Engineer: The target is a bacterial carrier domain-containing protein: MDIKEKLAALEDMMELDAGTLTPETLLSDIEEWDSLSALSYVVMMKDDFGKKVTGDVVRGFKTVKDIMDTME

The starting binder is a nanobody: QVQLQESGGGLVQPGGSLRLSCAASGFIFSDALMSWVRQAPGEGREWVSAIRPDGSRSYYADSVKGRFTIARDNVKNTLYLLMDSLKSDDTAVYYCARFDLDGDDGDFGTIWGQGTQVTVSS

The predicted pose of the binder on its target:
């Protein structure tokens, strides 16, 4: 996935309008980044990338880029 | 102690319907993201559906979208899964689970019920 595709997937997962997120956006500033979004991310990583993501990894995310860097 | 008790499973023919229930106690149910997870014989566990604490939004696995509905009753502390158009591939033990980001594996410290068997067979 390229950068635009990663951002679009995250916007869709959080029900945000297109163009809302940048890689530099802080997750703490996003109300829609919640436990449901986190579960959706975990499922996507398993289904689309074959990766098992741990709670420690998810709890360590601070920016949108941190999430995007795992989506490969 | 957190306790989750599933019920409503059974044997049903393809195309049939079931309603699963999960009685919850030992935590503030209205603050928790609740989910259904299933495990077929010889398979890993699969997240089927999840619902926000306030019920405002739900997640569904692609395999069940349009057929299953998750719901919660925060007064009765009960989680539901309404299953329609059941297929043989839906045969599994269904677990009520609380999703918890503090977990240290793919299950995220999830607290599980005992499970209820759903069997879809002609």
């Amino acid at each position: 996935m390229d950068i635009k595709e990663k951002l679009a997937a995250l916007e869709d997962m959080m029900e945000l309008d297109a163009g809302t997120l940048t890689p530099e956006t802080l997750l703490s500033d996003i109300e829609e980044w919640d436990s449901l979004s986190a579960l959706s991310y975990v499922v996507m990583m398993k289904d689309d990338f074959g990766k098992k993501v741990t709670g420690d990894v998810v709890r360590g995310f601070k920016t949108v880029k941190d999430i995007m860097d795992t989506m490969e | 102690q957190v306790q989750l008790q599933e019920s409503g499973g059974g044997l049903v023919q393809p195309g049939g319907s079931l309603r699963l229930s999960c009685a919850a106690s030992g935590f503030i149910f209205s603050d928790a993201l609740m989910s259904w997870v299933r495990q077929a014989p010889g398979e890993g566990r699969e997240w089927v559906s999840a619902i926000r604490p306030d019920g405002s939004r739900s997640y569904y696995a692609d395999s069940v979208k349009g057929r299953f509905t998750i719901a919660r009753d925060n007064v009765k502390n009960t989680l539901y899964l309404l299953m329609d158009s059941l297929k043989s591939d839906d045969t599994a033990v269904y677990y009520c689970a609380r999703f918890d980001l503090d977990g240290d594996d793919g299950d995220f410290g999830t607290i599980w019920g005992q499970g209820t068997q759903v069997t879809v067979s002609s």

Where do they meet?

Analyst: On a largely helical face of the target, where Leu36, Ala38, Leu39, Val42, Val43 and Val58 offer a hydrophobic surface and Glu15, Asp34 and Arg59 supply charges. The binder uses all three CDR loops and some framework. Numbering is sequential along each chain, with no antibody scheme. Every structure and binding change here is a computational prediction rather than a measurement.

Engineer: I only have budget for mutants that improve on the baseline, the best design so far. Does L101H qualify?

Analyst: It doesn't; predicted binding goes down. In CDR3, the binder's Leu101 rests against target Ala38 and Val58 and makes a backbone hydrogen bond to target Arg59. With histidine, no reliable pose emerges. A polar ring probably suits that greasy patch poorly.

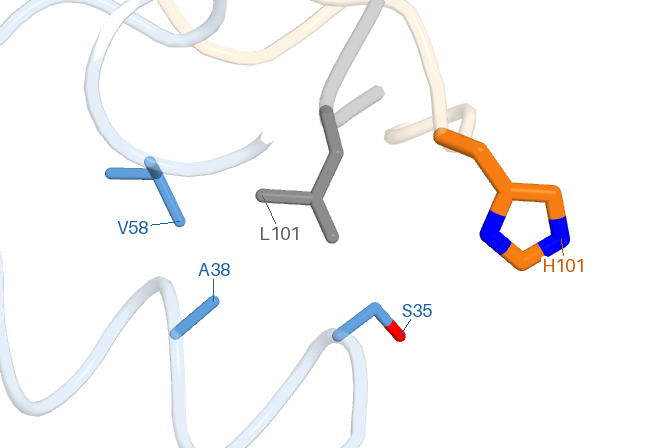
L101H near target Ser35, Ala38 and Val58, with the old side chain gray, the new one orange and target residues blue. These views use one predicted model apiece and draw its polar contacts as dashes; the discussion ignores those that don't recur across predictions.

Engineer: Does Y59F strengthen binding to the target?

Analyst: Yes, it strengthens predicted binding and becomes the baseline. In CDR2, Tyr59 touches target Leu39 and Val43. Phenylalanine keeps those and adds target Leu36 and Ser40, although binder Phe99 loses target Ala38. Removing the hydroxyl seems to let the ring settle against this mostly nonpolar helix.

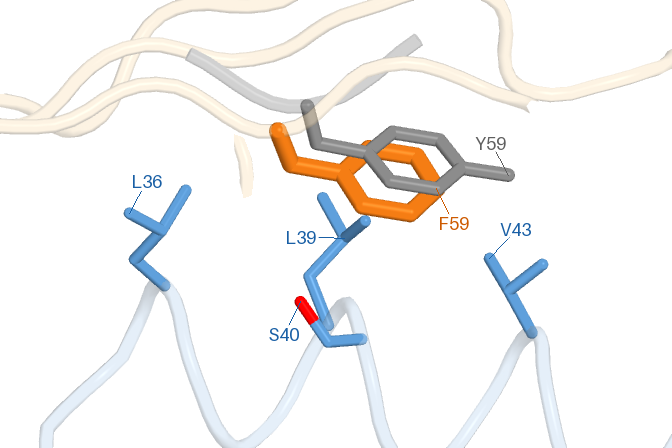
Y59F beside target Leu36, Leu39, Ser40 and Val43.

Engineer: How would you characterise the impact of F59Y+D102E+T110S on the bound state?

Analyst: The modelled bound state is greatly destabilised. In the baseline, binder Phe59 lies along that helix, Asp102 forms a salt bridge with target Arg59, and binder Thr110 has no lasting contact. The mutant cannot be placed with confidence. Restoring the hydroxyl plausibly costs something, but the edits' shares cannot be separated.

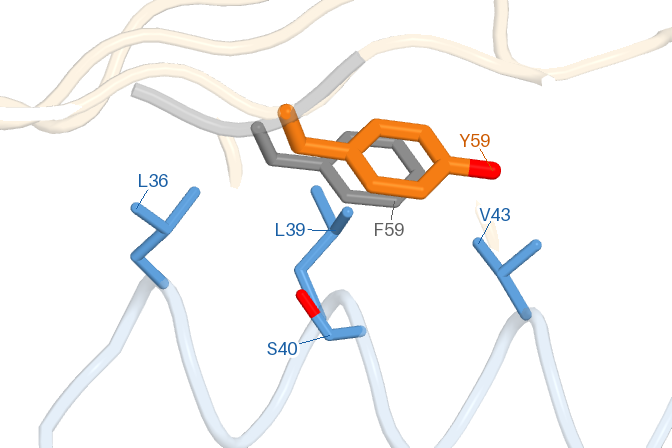
F59Y beside target Leu36, Leu39, Ser40 and Val43.

Engineer: Is binding better after A50Y+R57Y+F108Y, or not?

Analyst: Not. It's predicted to be far worse. Beforehand, CDR2's Ala50 touches target Leu39, its Arg57 pairs with target Glu15, and CDR3's Phe108 covers target Val42, Val53, Thr54 and Gly55. Afterwards there is no dependable pose. Crowding, a lost charge pair or a buried hydroxyl could each contribute.

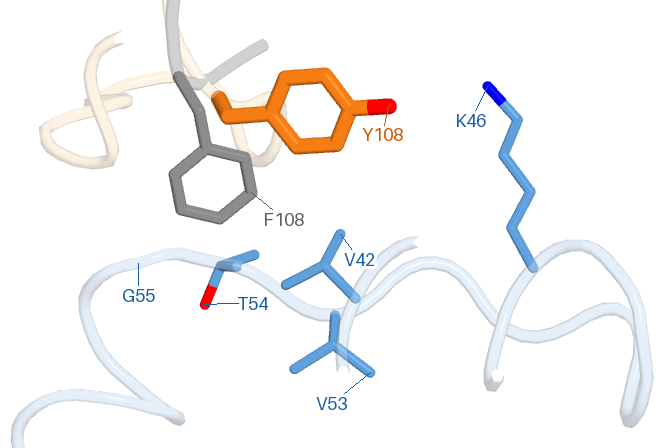
F108Y with target Val42, Lys46, Val53, Thr54 and Gly55.

Engineer: Does D105W+F108W earn a place in my budget?

Analyst: It doesn't; computed binding drops sharply. Binder Asp105 has no stable partner on the target, while binder Phe108 already occupies the surface around target Val42. Two tryptophans may be too bulky for this loop, but the mutant's placement is too uncertain to blame either.

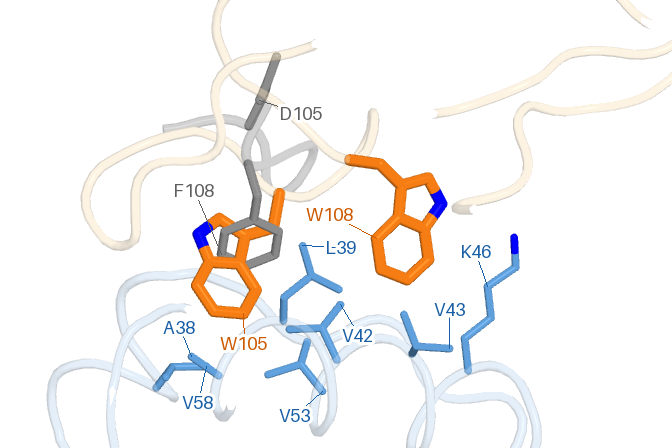
D105W+F108W laid onto the earlier design's pose, with target residues including Leu39, Val42, Val53 and Val58.

Engineer: Does R57Y alone strengthen binding?

Analyst: No, predicted binding gets much weaker. Binder Arg57 lies against target Glu15 and forms a salt bridge that neutral tyrosine cannot make, and the mutant finds no convincing pose. That suggests the charge pair matters. This edit could also be enough to explain the loss with A50Y+R57Y+F108Y.

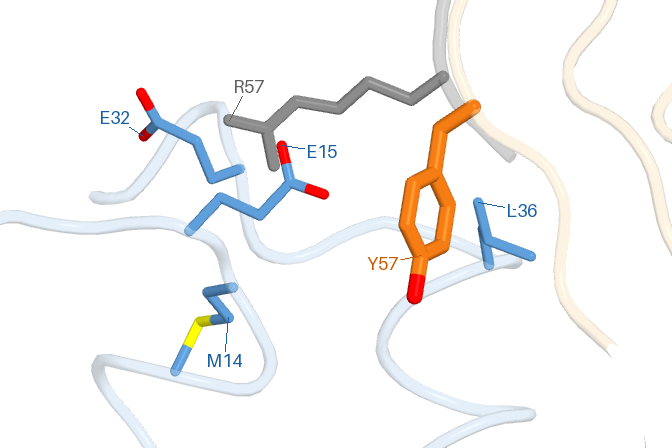
R57Y near target Met14, Glu15, Glu32 and Leu36.

Engineer: What does F108L do to the bound state?

Analyst: The modelled bound state is essentially unaltered, so the baseline keeps phenylalanine. Leucine holds on to target Val42 but gives up Val53, Thr54 and Gly55, while binder Phe99 regains target Ala38. Either the ring's extra reach is worth little or the recovered contact compensates.

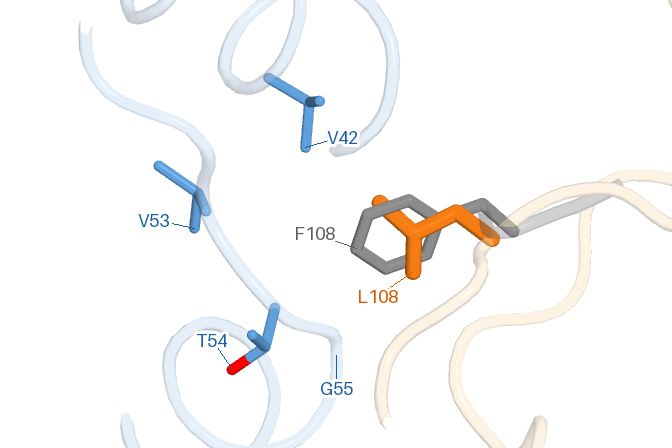
F108L beside target Val42, Val53, Thr54 and Gly55.

Engineer: Is binding better after F108L+G109A+T110S, or not?

Analyst: Better, yes, in the prediction, and all three edits enter the baseline. Binder Leu108 again keeps only target Val42, and binder Phe99 regains target Ala38. Now binder Leu101 also nestles against target Gly55 and Arg59.

Binder positions 109 and 110 make no persistent contact before or after. Since F108L alone is neutral, one or both of the other edits seem to help indirectly, perhaps by shaping CDR3.

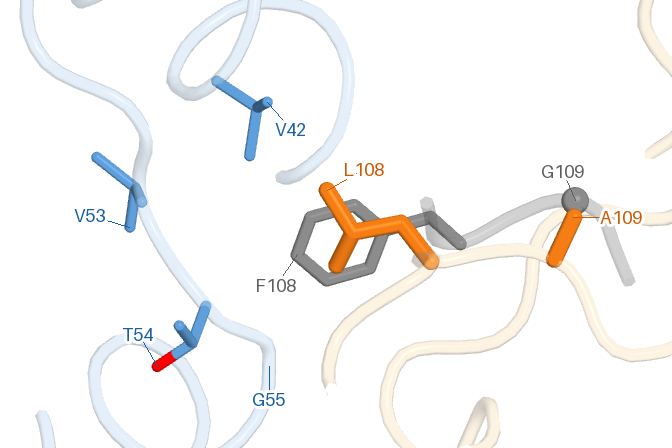
F108L+G109A with target Val42, Val53, Thr54 and Gly55.

Engineer: Does L101A qualify as an improvement worth paying for?

Analyst: It doesn't; expected binding falls steeply. Binder Leu101 now spans target Ala38, Gly55, Val58 and Arg59, and the alanine mutant has no trustworthy pose. Alanine can still make backbone hydrogen bonds, so the missing side chain is the likely cause. Together with the histidine result, this suggests the position needs both bulk and nonpolar character.

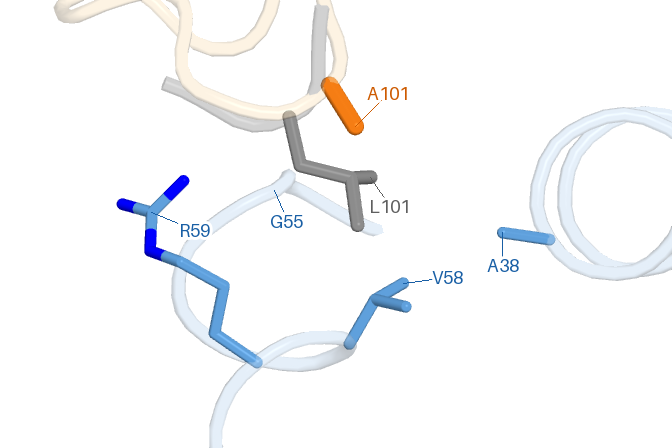
L101A beside target Ala38, Gly55, Val58 and Arg59.

Engineer: Does G103A strengthen the binder's hold?

Analyst: Yes, predicted binding strengthens, and the edit is carried forward. Neither glycine nor alanine at this CDR3 position touches the target consistently, and binder Phe99 loses a contact with target Ser35, so the contacts don't explain the gain. Alanine may restrict the loop's flexibility.

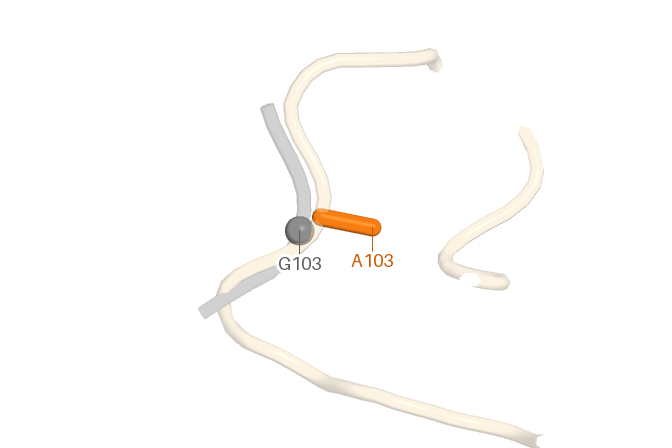
G103A, with no target residue close enough to be drawn.

Engineer: How does A50E+S58F affect the bound state?

Analyst: It is strongly destabilised in the model. In CDR2, Ala50 sits against target Leu39, while binder Ser58 only grazes target Leu36. No clear pose emerges for the mutant. A charge beside leucine could be costly, as could a large ring replacing serine, but neither edit is isolated.

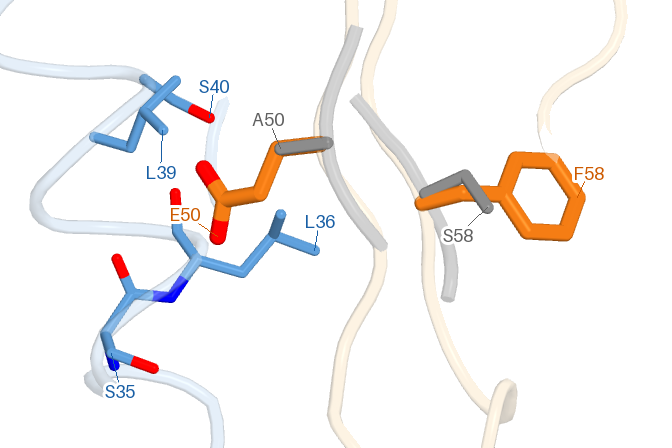
A50E+S58F laid onto the earlier design's pose, near target Ser35, Leu36, Leu39 and Ser40.

Engineer: Is binding better after D102W, or not?

Analyst: Not better; it's predicted to be about unchanged, and the baseline stays. Binder Asp102's salt bridge to target Arg59 gives way to tryptophan lying against the same arginine, while binder Leu101 loses target Gly55. Aromatic rings can interact favorably with arginine, so this may be an even trade.

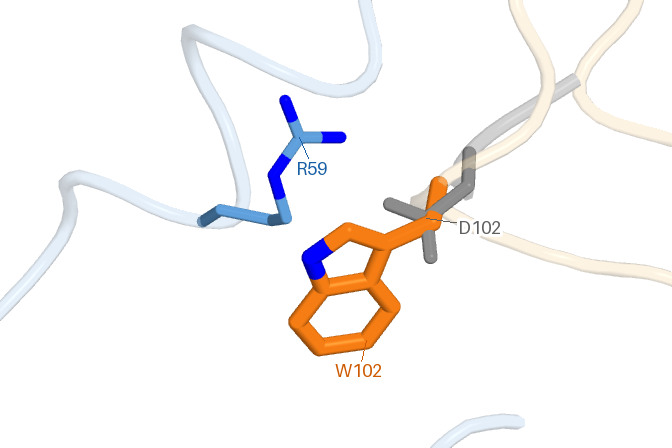
D102W beside target Arg59.

Engineer: Would D102W+G106K qualify for my budget?

Analyst: It qualifies; computed binding goes up, making this the baseline. Binder Trp102 again trades the salt bridge for packing against target Arg59. Binder Gly106 only brushes target Lys52, and its lysine replacement has no steady contact, but the neighbouring binder Asp107 gains a salt bridge to that target lysine. As D102W alone is neutral, G106K appears to drive the gain, possibly by repositioning the loop.

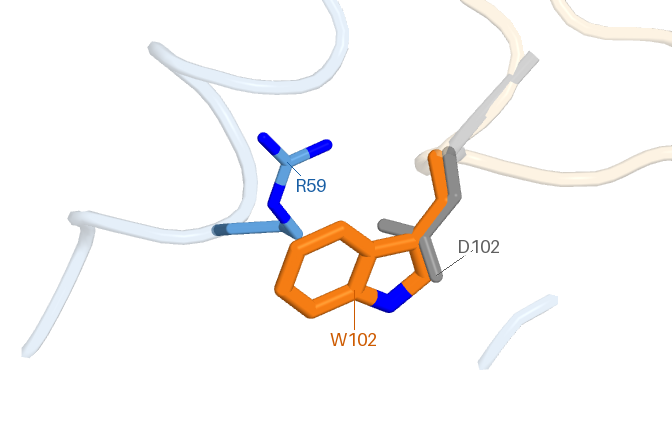
The D102W edit of D102W+G106K, beside target Arg59.

Engineer: Does the reversal, W102D, strengthen binding?

Analyst: No, predicted binding stays about the same, so Trp102 remains in the baseline. Aspartate keeps contact with target Arg59 and restores the salt bridge. Either residue seems to serve, which supports crediting G106K for the preceding gain.

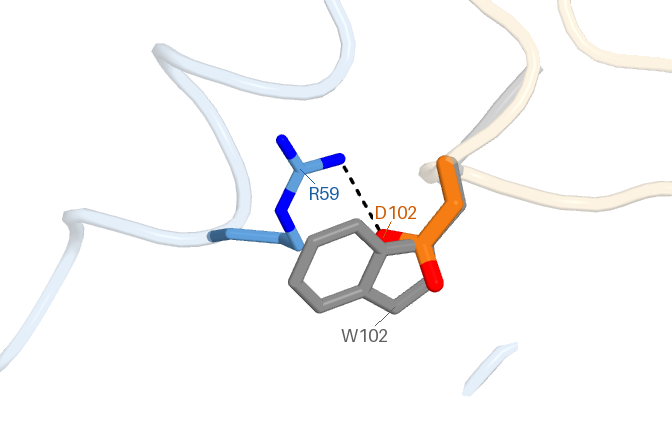
W102D beside target Arg59.

Engineer: How would you characterise the bound state after L108W?

Analyst: It is predicted to be destabilised. Binder Leu108 touches target Val42, and tryptophan extends to target Val53, Thr54 and Gly55 as well. However, binder Phe99 and Leu101 both lose target Ala38, and Leu101 also loses target Gly55. The large ring apparently gains its contacts at the expense of more useful packing nearby.

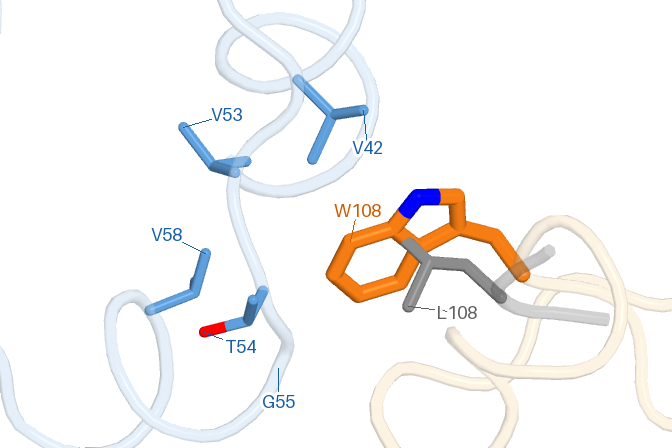
L108W with target Val42, Val53, Thr54, Gly55 and Val58.

Engineer: Is binding better after D104L, or not?

Analyst: Not. Modelled binding is far worse. In CDR3, Asp104 touches target Thr54 and hydrogen bonds to the backbone of target Gly55 and Asp56. These begin a helix, where exposed amides tend to welcome a carboxylate. Leucine contacts target Val42, Thr54 and Gly55, but its side chain cannot make those bonds.

Binder Asp105 picks up the backbone of target Gly55 and a salt bridge to target Arg59, yet comes close to the like charge of target Asp56. Binder Ala50 also loses target Leu39, and binder Phe99 and Leu101 lose target Ala38. Removing a polar anchor seems to disturb the wider interface.

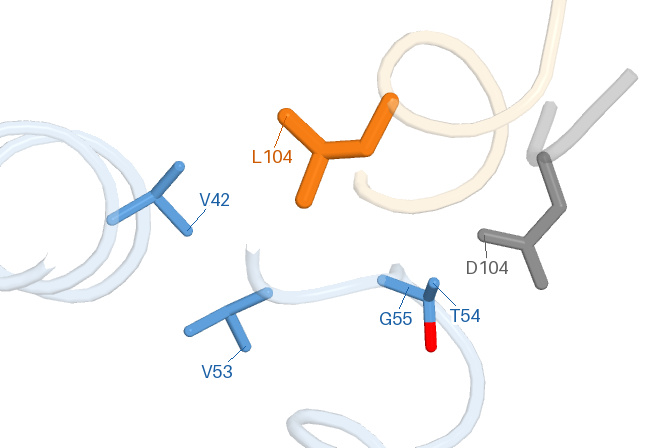
D104L, with the old binder laid onto the new pose, near target Val42, Val53, Thr54 and Gly55.

Engineer: Which design comes out best overall?

Analyst: The one carrying Y59F+D102W+G103A+G106K+F108L+G109A+T110S. It is predicted to bind far better than the start, with a confidently modelled interface. Its sequence is: QVQLQESGGGLVQPGGSLRLSCAASGFIFSDALMSWVRQAPGEGREWVSAIRPDGSRSFYADSVKGRFTIARDNVKNTLYLLMDSLKSDDTAVYYCARFDLWADDKDLASIWGQGTQVTVSS

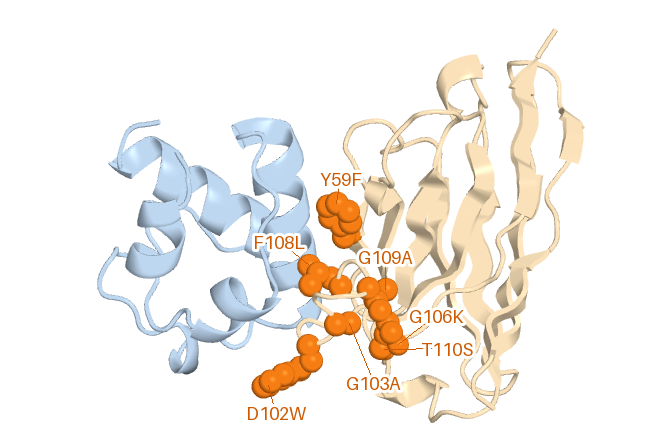
The final complex, with the target pale blue, the binder pale orange and side chains that differ from the start as orange spheres.

Engineer: What does this target want from a binder?

Analyst: The predictions favor closely fitted nonpolar side chains: phenylalanine at binder position 59 against target Leu36, Leu39 and Val43, and leucine at binder 101 against target Ala38 and Val58. At binder 108, leucine is enough to cover target Val42. Binder Leu33, Trp47, Ala50 and Phe99 complete the packing, though none is edited alone.

They also favor polar anchors, particularly binder Arg57 for target Glu15 and binder Asp104 for the target backbone at Gly55 and Asp56. Binder Arg52 and Asp107 add salt bridges to target Asp34 and Lys52, respectively, while target Arg59 accepts either aspartate or tryptophan at binder 102. CDR3 residues without direct contacts appear to matter too, with Ala103, Lys106 and the combination of Ala109 and Ser110 favored.

The predictions argue against alanine or histidine at binder 101, tyrosine at 57 or 59, tryptophan at 108, and trading the hydrogen bonds of Asp104 for hydrophobic contact.